Engineer: The target is a DUF1878 family protein from Bacillaceae: MGTDRNETINFHLHLLLKIKEIDQYPFTKLIIEKELTQEEYRNLMQWTDCIHQEFLAQTEEGFLDVTPLLIKFVGMLHYKLEPKQTIEALKKEGYYPSLMEAFLKLPVLRNT

The starting design is an 86-residue minibinder: MSLEEEFEEVIKKYIKEFEEYFLKEFKKRGKNIDEEDAKKQSEEFFEYIKDFDTEILILIKGYFGLKGLQFHYLVEKIHELLEERK

Predicted complex (target, then binder):
Amino acid sequence: MGTDRNETINFHLHLLLKIKEIDQYPFTKLIIEKELTQEEYRNLMQWTDCIHQEFLAQTEEGFLDVTPLLIKFVGMLHYKLEPKQTIEALKKEGYYPSLMEAFLKLPVLRNT
Amino acid sequence: MSLEEEFEEVIKKYIKEFEEYFLKEFKKRGKNIDEEDAKKQSEEFFEYIKDFDTEILILIKGYFGLKGLQFHYLVEKIHELLEERK
């Protein structure tokens, strides 16, 4: 009974993923497609916020160095999530846009 | 130089040795690295690093996560270890 309900929910989710409007929500789409759990999503957002706070602090103090922040962000990222795709998705959905833009300007991401 | 910086320099040396070995094998085989060889090399490197502190493993994972999909097995192994430590 619970398994049948889960299969139906999965089918409905896959139908929703085919709707063109989901392309406006690429990070939400990634979470669904890669089947991240609620805890994995929460951890990702918590770690991203921690990195963002460090970014703001370094910016305020005038010694911003983005490369170590990117390495740490990717190290905390779920292995199912490709780094550049995830950063682009977060930016497009408006999550920490200054941080994500700073990441995308780094040479290590511009050529991938 | 802080203790953190010294640790980072040592870890960067091990990372560079692994990366140089992998790239040398990649070039020797004409960029068609056998998936089993890549997995074996990643397992050998993982045995070096598996007892490192969590903070260092995160940095190693980030470094190889940025280097590309050829290191995906190593990144997954580190991720699994980090999950076990929680």

Where do they meet?

Analyst: The site centres on a helical stretch of the target carrying L70, I71, V74, G75 and M76, followed by a loop with L77, H78 and Y79. From binder helix 3, I58 rests on target G75 and M76, and L66 covers target L70, I71 and V74. Between them, K61 lies against target G75 and hydrogen-bonds to the backbone of G75 and L77. From binder helix 4, E76 meets target Y79, while H79 meets target H78 and Y79.

All structures and binding effects here are predicted by computation, not measured experimentally. Each design is compared with the parent, the best design so far.

Engineer: What does I58->E + K61->R + L66->R + K86->R do to the binder?

Analyst: The predicted effect is strongly negative, and no reliable binding pose emerges. Binder K86, at the chain's end, only grazes target N43 in the parent. The likelier trouble is putting charges at the hydrophobic contacts of I58 and L66, or reshaping the K61 hydrogen bonds, but these causes cannot be separated.

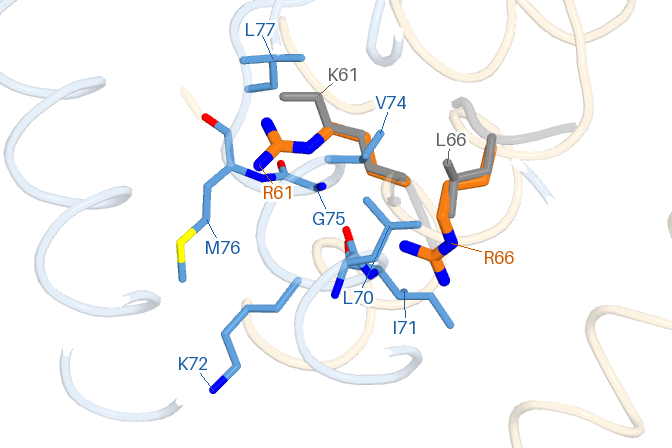
L66->R and K61->R are overlaid on the parent's pose near target L70, I71, V74, G75 and L77, with old side chains gray, new ones orange and target residues blue. In every panel, a dashed line is a polar contact in that particular model; the text counts only contacts that most of the models share.

Engineer: And V10->I + L59->E + E76->K + H79->F?

Analyst: The predicted effect is about neutral, so the parent stays. Binder K76 and F79 keep their predecessors' contacts with the target loop, position 59 still just brushes target I71, and position 10 has no steady contact. Binder K61 adds a hydrogen bond to the target V74 backbone without a net benefit.

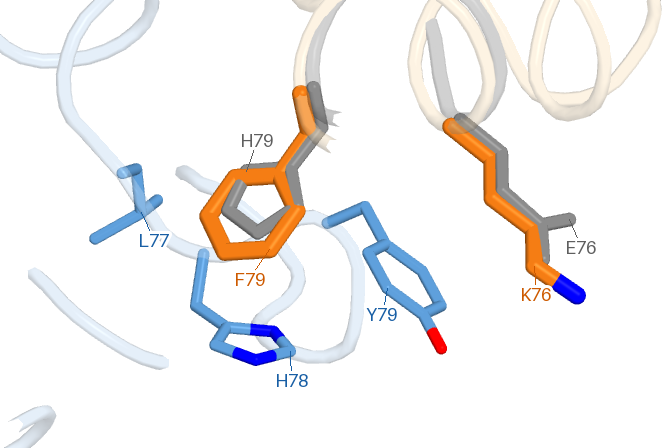
H79->F and E76->K are shown beside target L77, H78 and Y79.

Engineer: How about K61->Y + E76->L?

Analyst: It underperforms badly in silico, with no dependable pose. Lysine's slender chain ends in an amine suited to backbone carbonyls, and a bulky tyrosine probably cannot reproduce its bonds to target G75 and L77. The leucine's share is unknown.

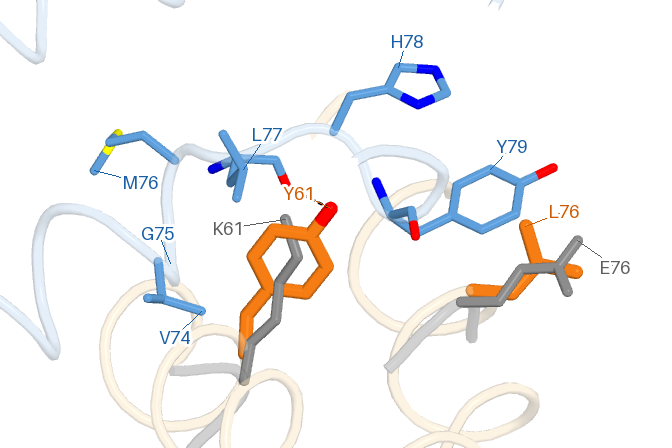
K61->Y and E76->L appear with target V74 through Y79.

Engineer: What comes of K61->L + H79->F?

Analyst: A large negative predicted effect, and the binder's placement becomes uncertain. H79->F is tolerated in the earlier neutral design, so suspicion falls on K61->L, whose side chain cannot hydrogen-bond to the target backbone.

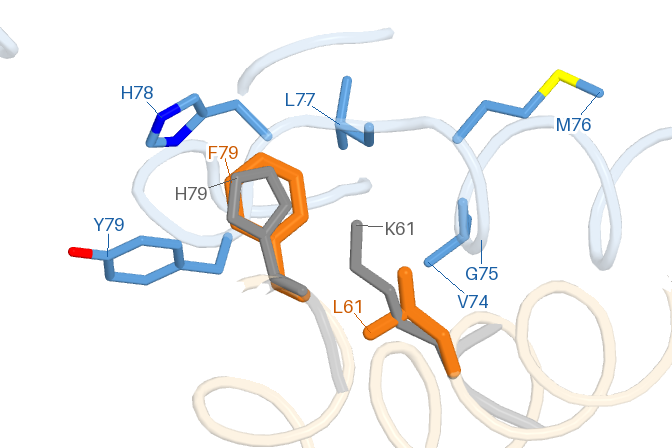
K61->L and H79->F are laid onto the parent's pose beside target V74 through Y79.

Engineer: What about K27->R + E76->K?

Analyst: This outperforms the parent in silico, and both edits carry forward. Binder K76 lies against target Y79 as the glutamate does, and binder H72 now joins it. Lysine can suit an aromatic ring through both its aliphatic stem and its positive charge. Still, E76->K also appears in the neutral design, and R27 in helix 1 could matter despite lacking a steady target contact.

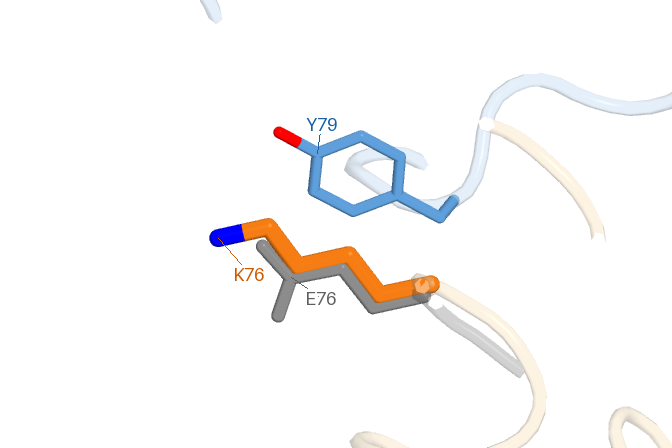
E76->K is shown next to target Y79.

Engineer: From that parent, I58->M + G62->P?

Analyst: The predicted effect is sharply negative, with no trustworthy pose. Binder G62 lightly touches target I71, V74 and G75. Proline could distort helix 3 there, and methionine may fit target G75 and M76 differently from isoleucine.

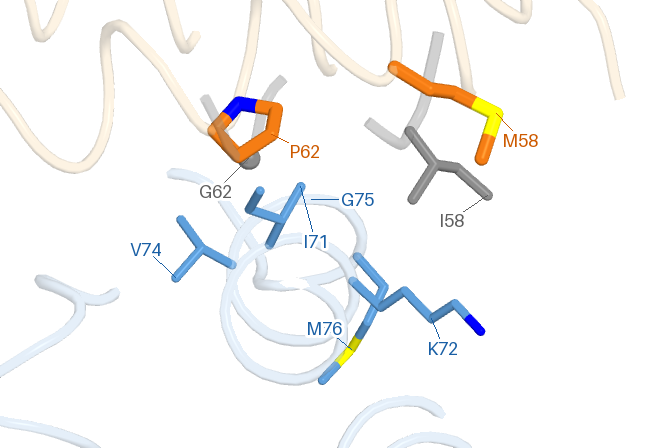
G62->P and I58->M appear with target I71, V74, G75 and M76.

Engineer: How does I58->H + K76->W fare?

Analyst: It underperforms by a wide margin in silico. Binder H58 still touches target M76 but trades packing on G75 for a backbone hydrogen bond. Binder W76 stays on target Y79, while binder H79 loses target H78. The new bond apparently fails to repay the lost packing, though either edit could be responsible.

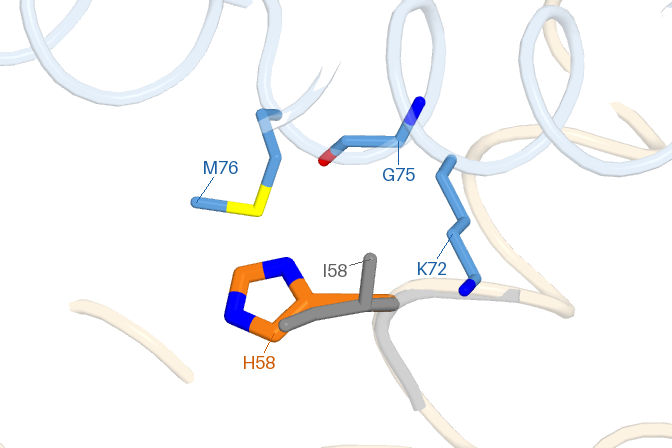
I58->H is shown with target K72, G75 and M76.

Engineer: And K61->A + H79->Y?

Analyst: Its predicted effect is heavily negative, and the pose is unresolved. Alanine has neither the reach nor the side-chain donor to bond with target G75 and L77. That could explain the result whatever tyrosine does beside the target loop.

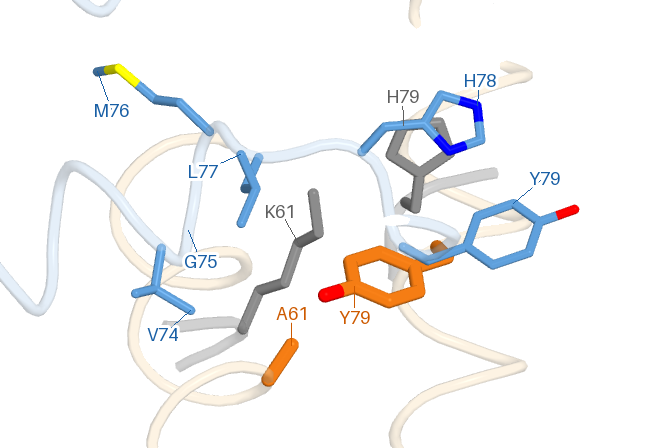
H79->Y and K61->A are superimposed on the parent's pose near target V74 through Y79.

Engineer: What happens with I11->L + I58->E + L59->F + H79->E?

Analyst: In silico it greatly underperforms, without a reliable pose. In the current parent, binder L59 rests on target I71 and K72, so three contacting residues change together, along with the noncontacting I11. Glutamate at binder position 58 is a plausible culprit, since burying a charge against target G75 and M76 should be costly.

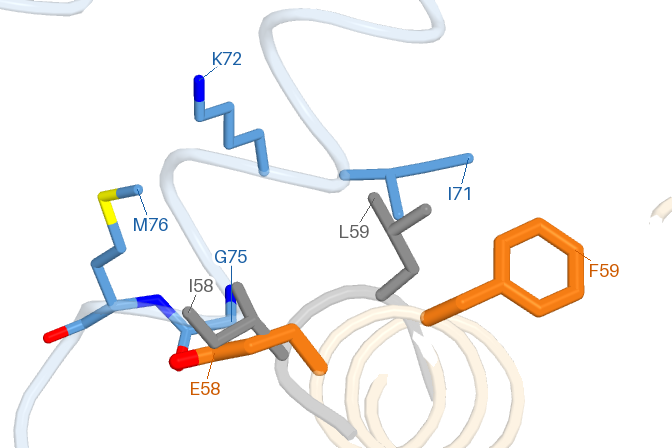
I58->E and L59->F are overlaid on the parent's pose by target I71, K72, G75 and M76.

Engineer: What about E8->K + S42->Q + Y48->K + F52->L?

Analyst: The predicted effect is strongly positive, and all four edits enter the parent. Binder position 8 is in helix 1, positions 42 and 48 are in helix 2, and 52 is in a loop. None steadily touches the target before or after, so contacts do not explain the gain. The more positive charge or an effect on the binder's own fold might contribute.

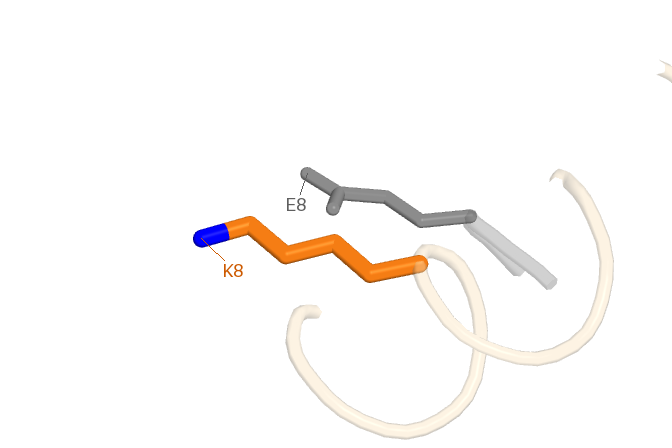
E8->K is shown with no target residue near enough to draw.

Engineer: How does E4->R + I58->E + L59->H + L66->F compare?

Analyst: It severely underperforms in silico and has no convincing pose. In the parent, binder E4 in helix 1 touches target P68 and sits near the like-charged D65. Arginine could ease that repulsion, but any benefit may be swamped by changing three hydrophobic contacts in helix 3.

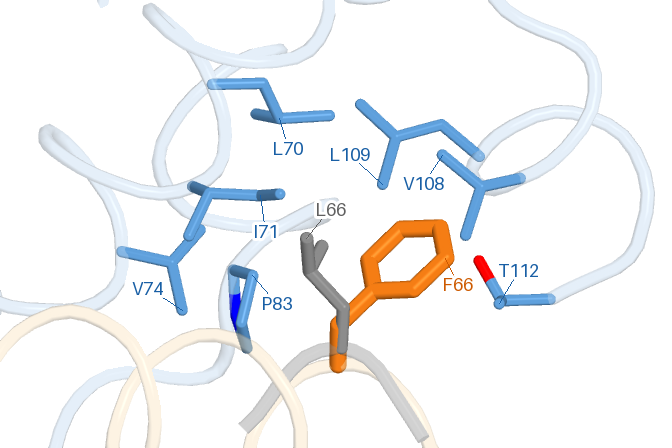
L66->F is laid onto the parent's pose among target L70, I71, V74, V108 and L109.

Engineer: And K61->L + Y63->V?

Analyst: The predicted effect is negative and large, leaving the pose in doubt. Binder Y63 only skims target I71, so losing the K61 hydrogen bonds is the simpler explanation, although Y63 might also support the fold.

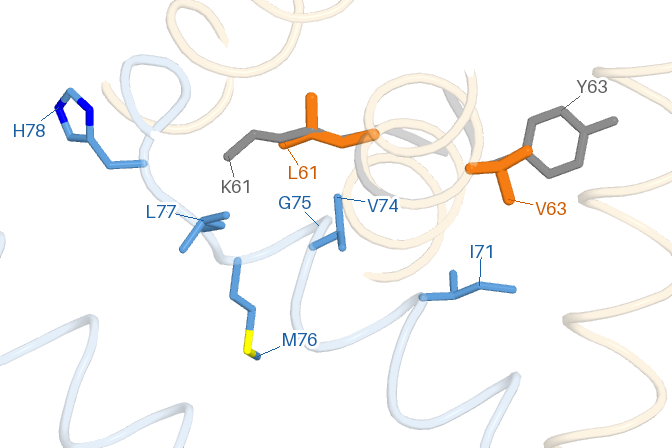
K61->L and Y63->V appear beside target I71, V74, G75 and L77.

Engineer: What does L59->E + K61->T + Y63->F + K76->S give?

Analyst: A design that underperforms markedly in silico and cannot be placed reliably. Threonine can donate a hydrogen bond, but is probably too short to stand in for binder K61. The edits at 59 and 76 may also weaken packing on target I71, K72 and Y79.

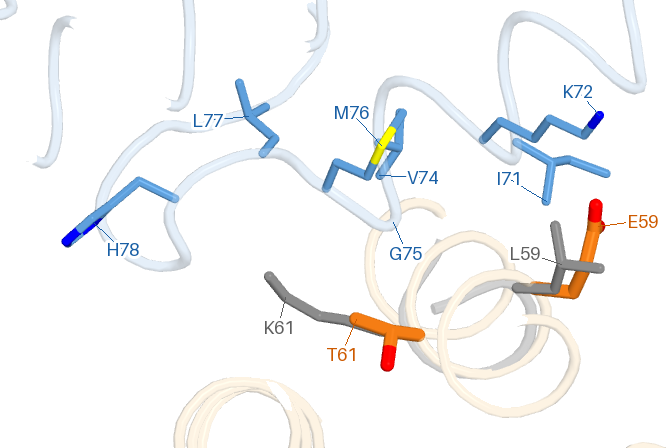
K61->T and L59->E are shown with target I71, K72, G75 and L77.

Engineer: How about L66->F + K86->L?

Analyst: The predicted effect is strongly negative. Binder F66 keeps target L70, I71 and V74 and also reaches V108 and L109. Binder position 86 now grazes target W47 instead of N43, and binder E83 comes near the like-charged target E40. That repulsion or the ring's bulk may be the cost; either way, touching more residues does not ensure a better design.

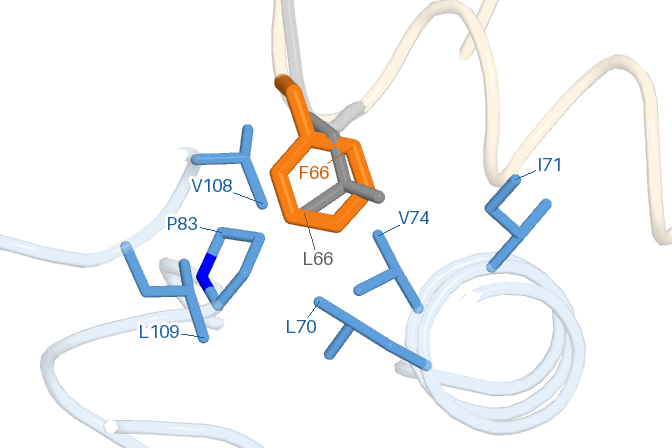
L66->F is shown among target L70, I71, V74, P83, V108 and L109.

Engineer: And I15->V + L23->K + H72->R + K76->E?

Analyst: It underperforms the parent in silico. Binder R72 loses the histidine's contact with target Y79, while E76 still touches that ring, now with a negative charge. The helix 1 edits make no steady target contact, so a poorer fit around Y79 is a reasonable inference.

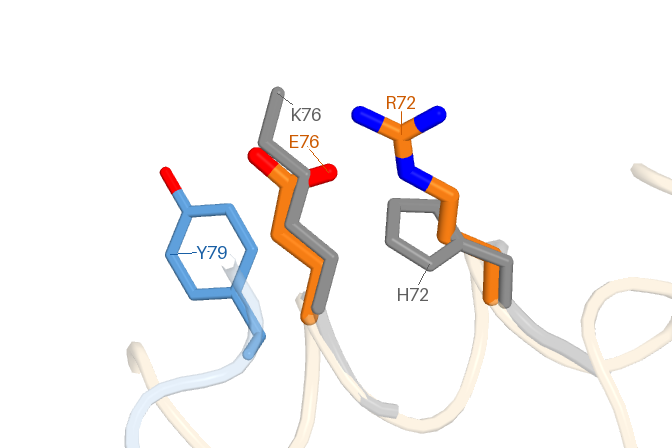
K76->E and H72->R appear with target Y79.

Engineer: What comes of E4->A + I58->L + G62->A + L66->N?

Analyst: A steeply negative predicted effect, with no dependable pose. Asparagine offers a polar amide to the hydrophobic target L70, I71 and V74, and alanine at binder position 62 may crowd the target helix. The edits at 4 and 58 also alter contacting residues, so no single cause is established.

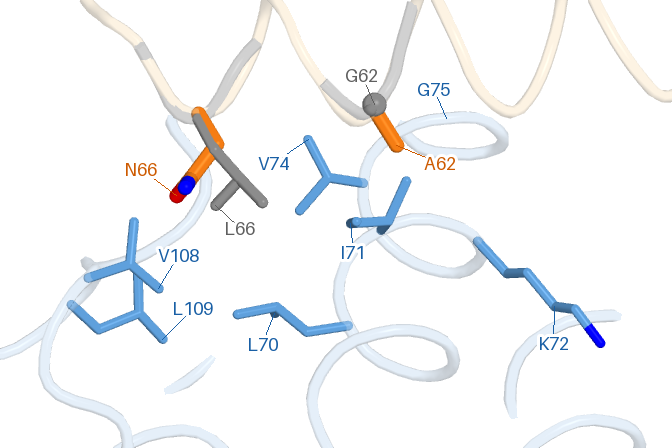
L66->N and G62->A are overlaid on the parent's pose near target L70, I71, V74 and G75.

Engineer: Which design is best overall?

Analyst: The one carrying E8->K + K27->R + S42->Q + Y48->K + F52->L + E76->K. It far outperforms the start in silico and has a confidently predicted interface. Its sequence is: MSLEEEFKEVIKKYIKEFEEYFLKEFRKRGKNIDEEDAKKQQEEFFEKIKDLDTEILILIKGYFGLKGLQFHYLVKKIHELLEERK

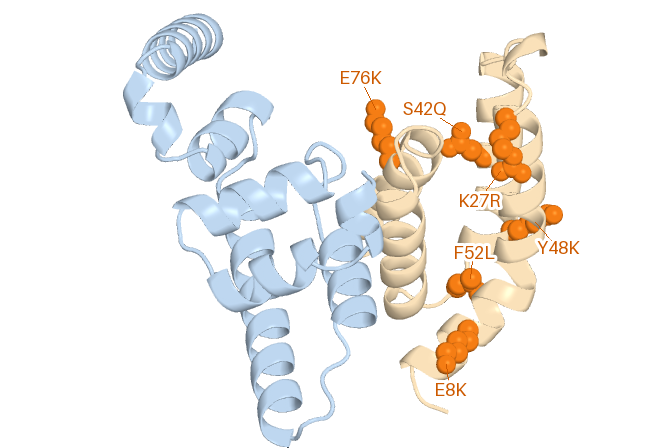
The whole final complex shows the target in pale blue, the binder in pale orange and side chains that differ from the start as orange spheres.

Engineer: So what does this target want from a binder?

Analyst: On binder helix 3, the predictions favor aliphatic side chains: I58 on target G75 and M76, L59 on target I71 and K72, and L66 on target L70, I71 and V74. They also favor the tiny G62, and K61 reaching the target backbone at G75 and L77. On helix 4, they favor H72, K76 and H79 around target Y79, with H79 also meeting target H78, although phenylalanine seems tolerated there.

Every design that replaces binder I58, K61, G62 or L66 fares far worse, though always with other edits present. The predictions therefore argue against polar or charged residues at 58 and 66, extra bulk at 62 or 66, and giving up the lysine at 61. They favor preserving that core while varying positions away from the interface.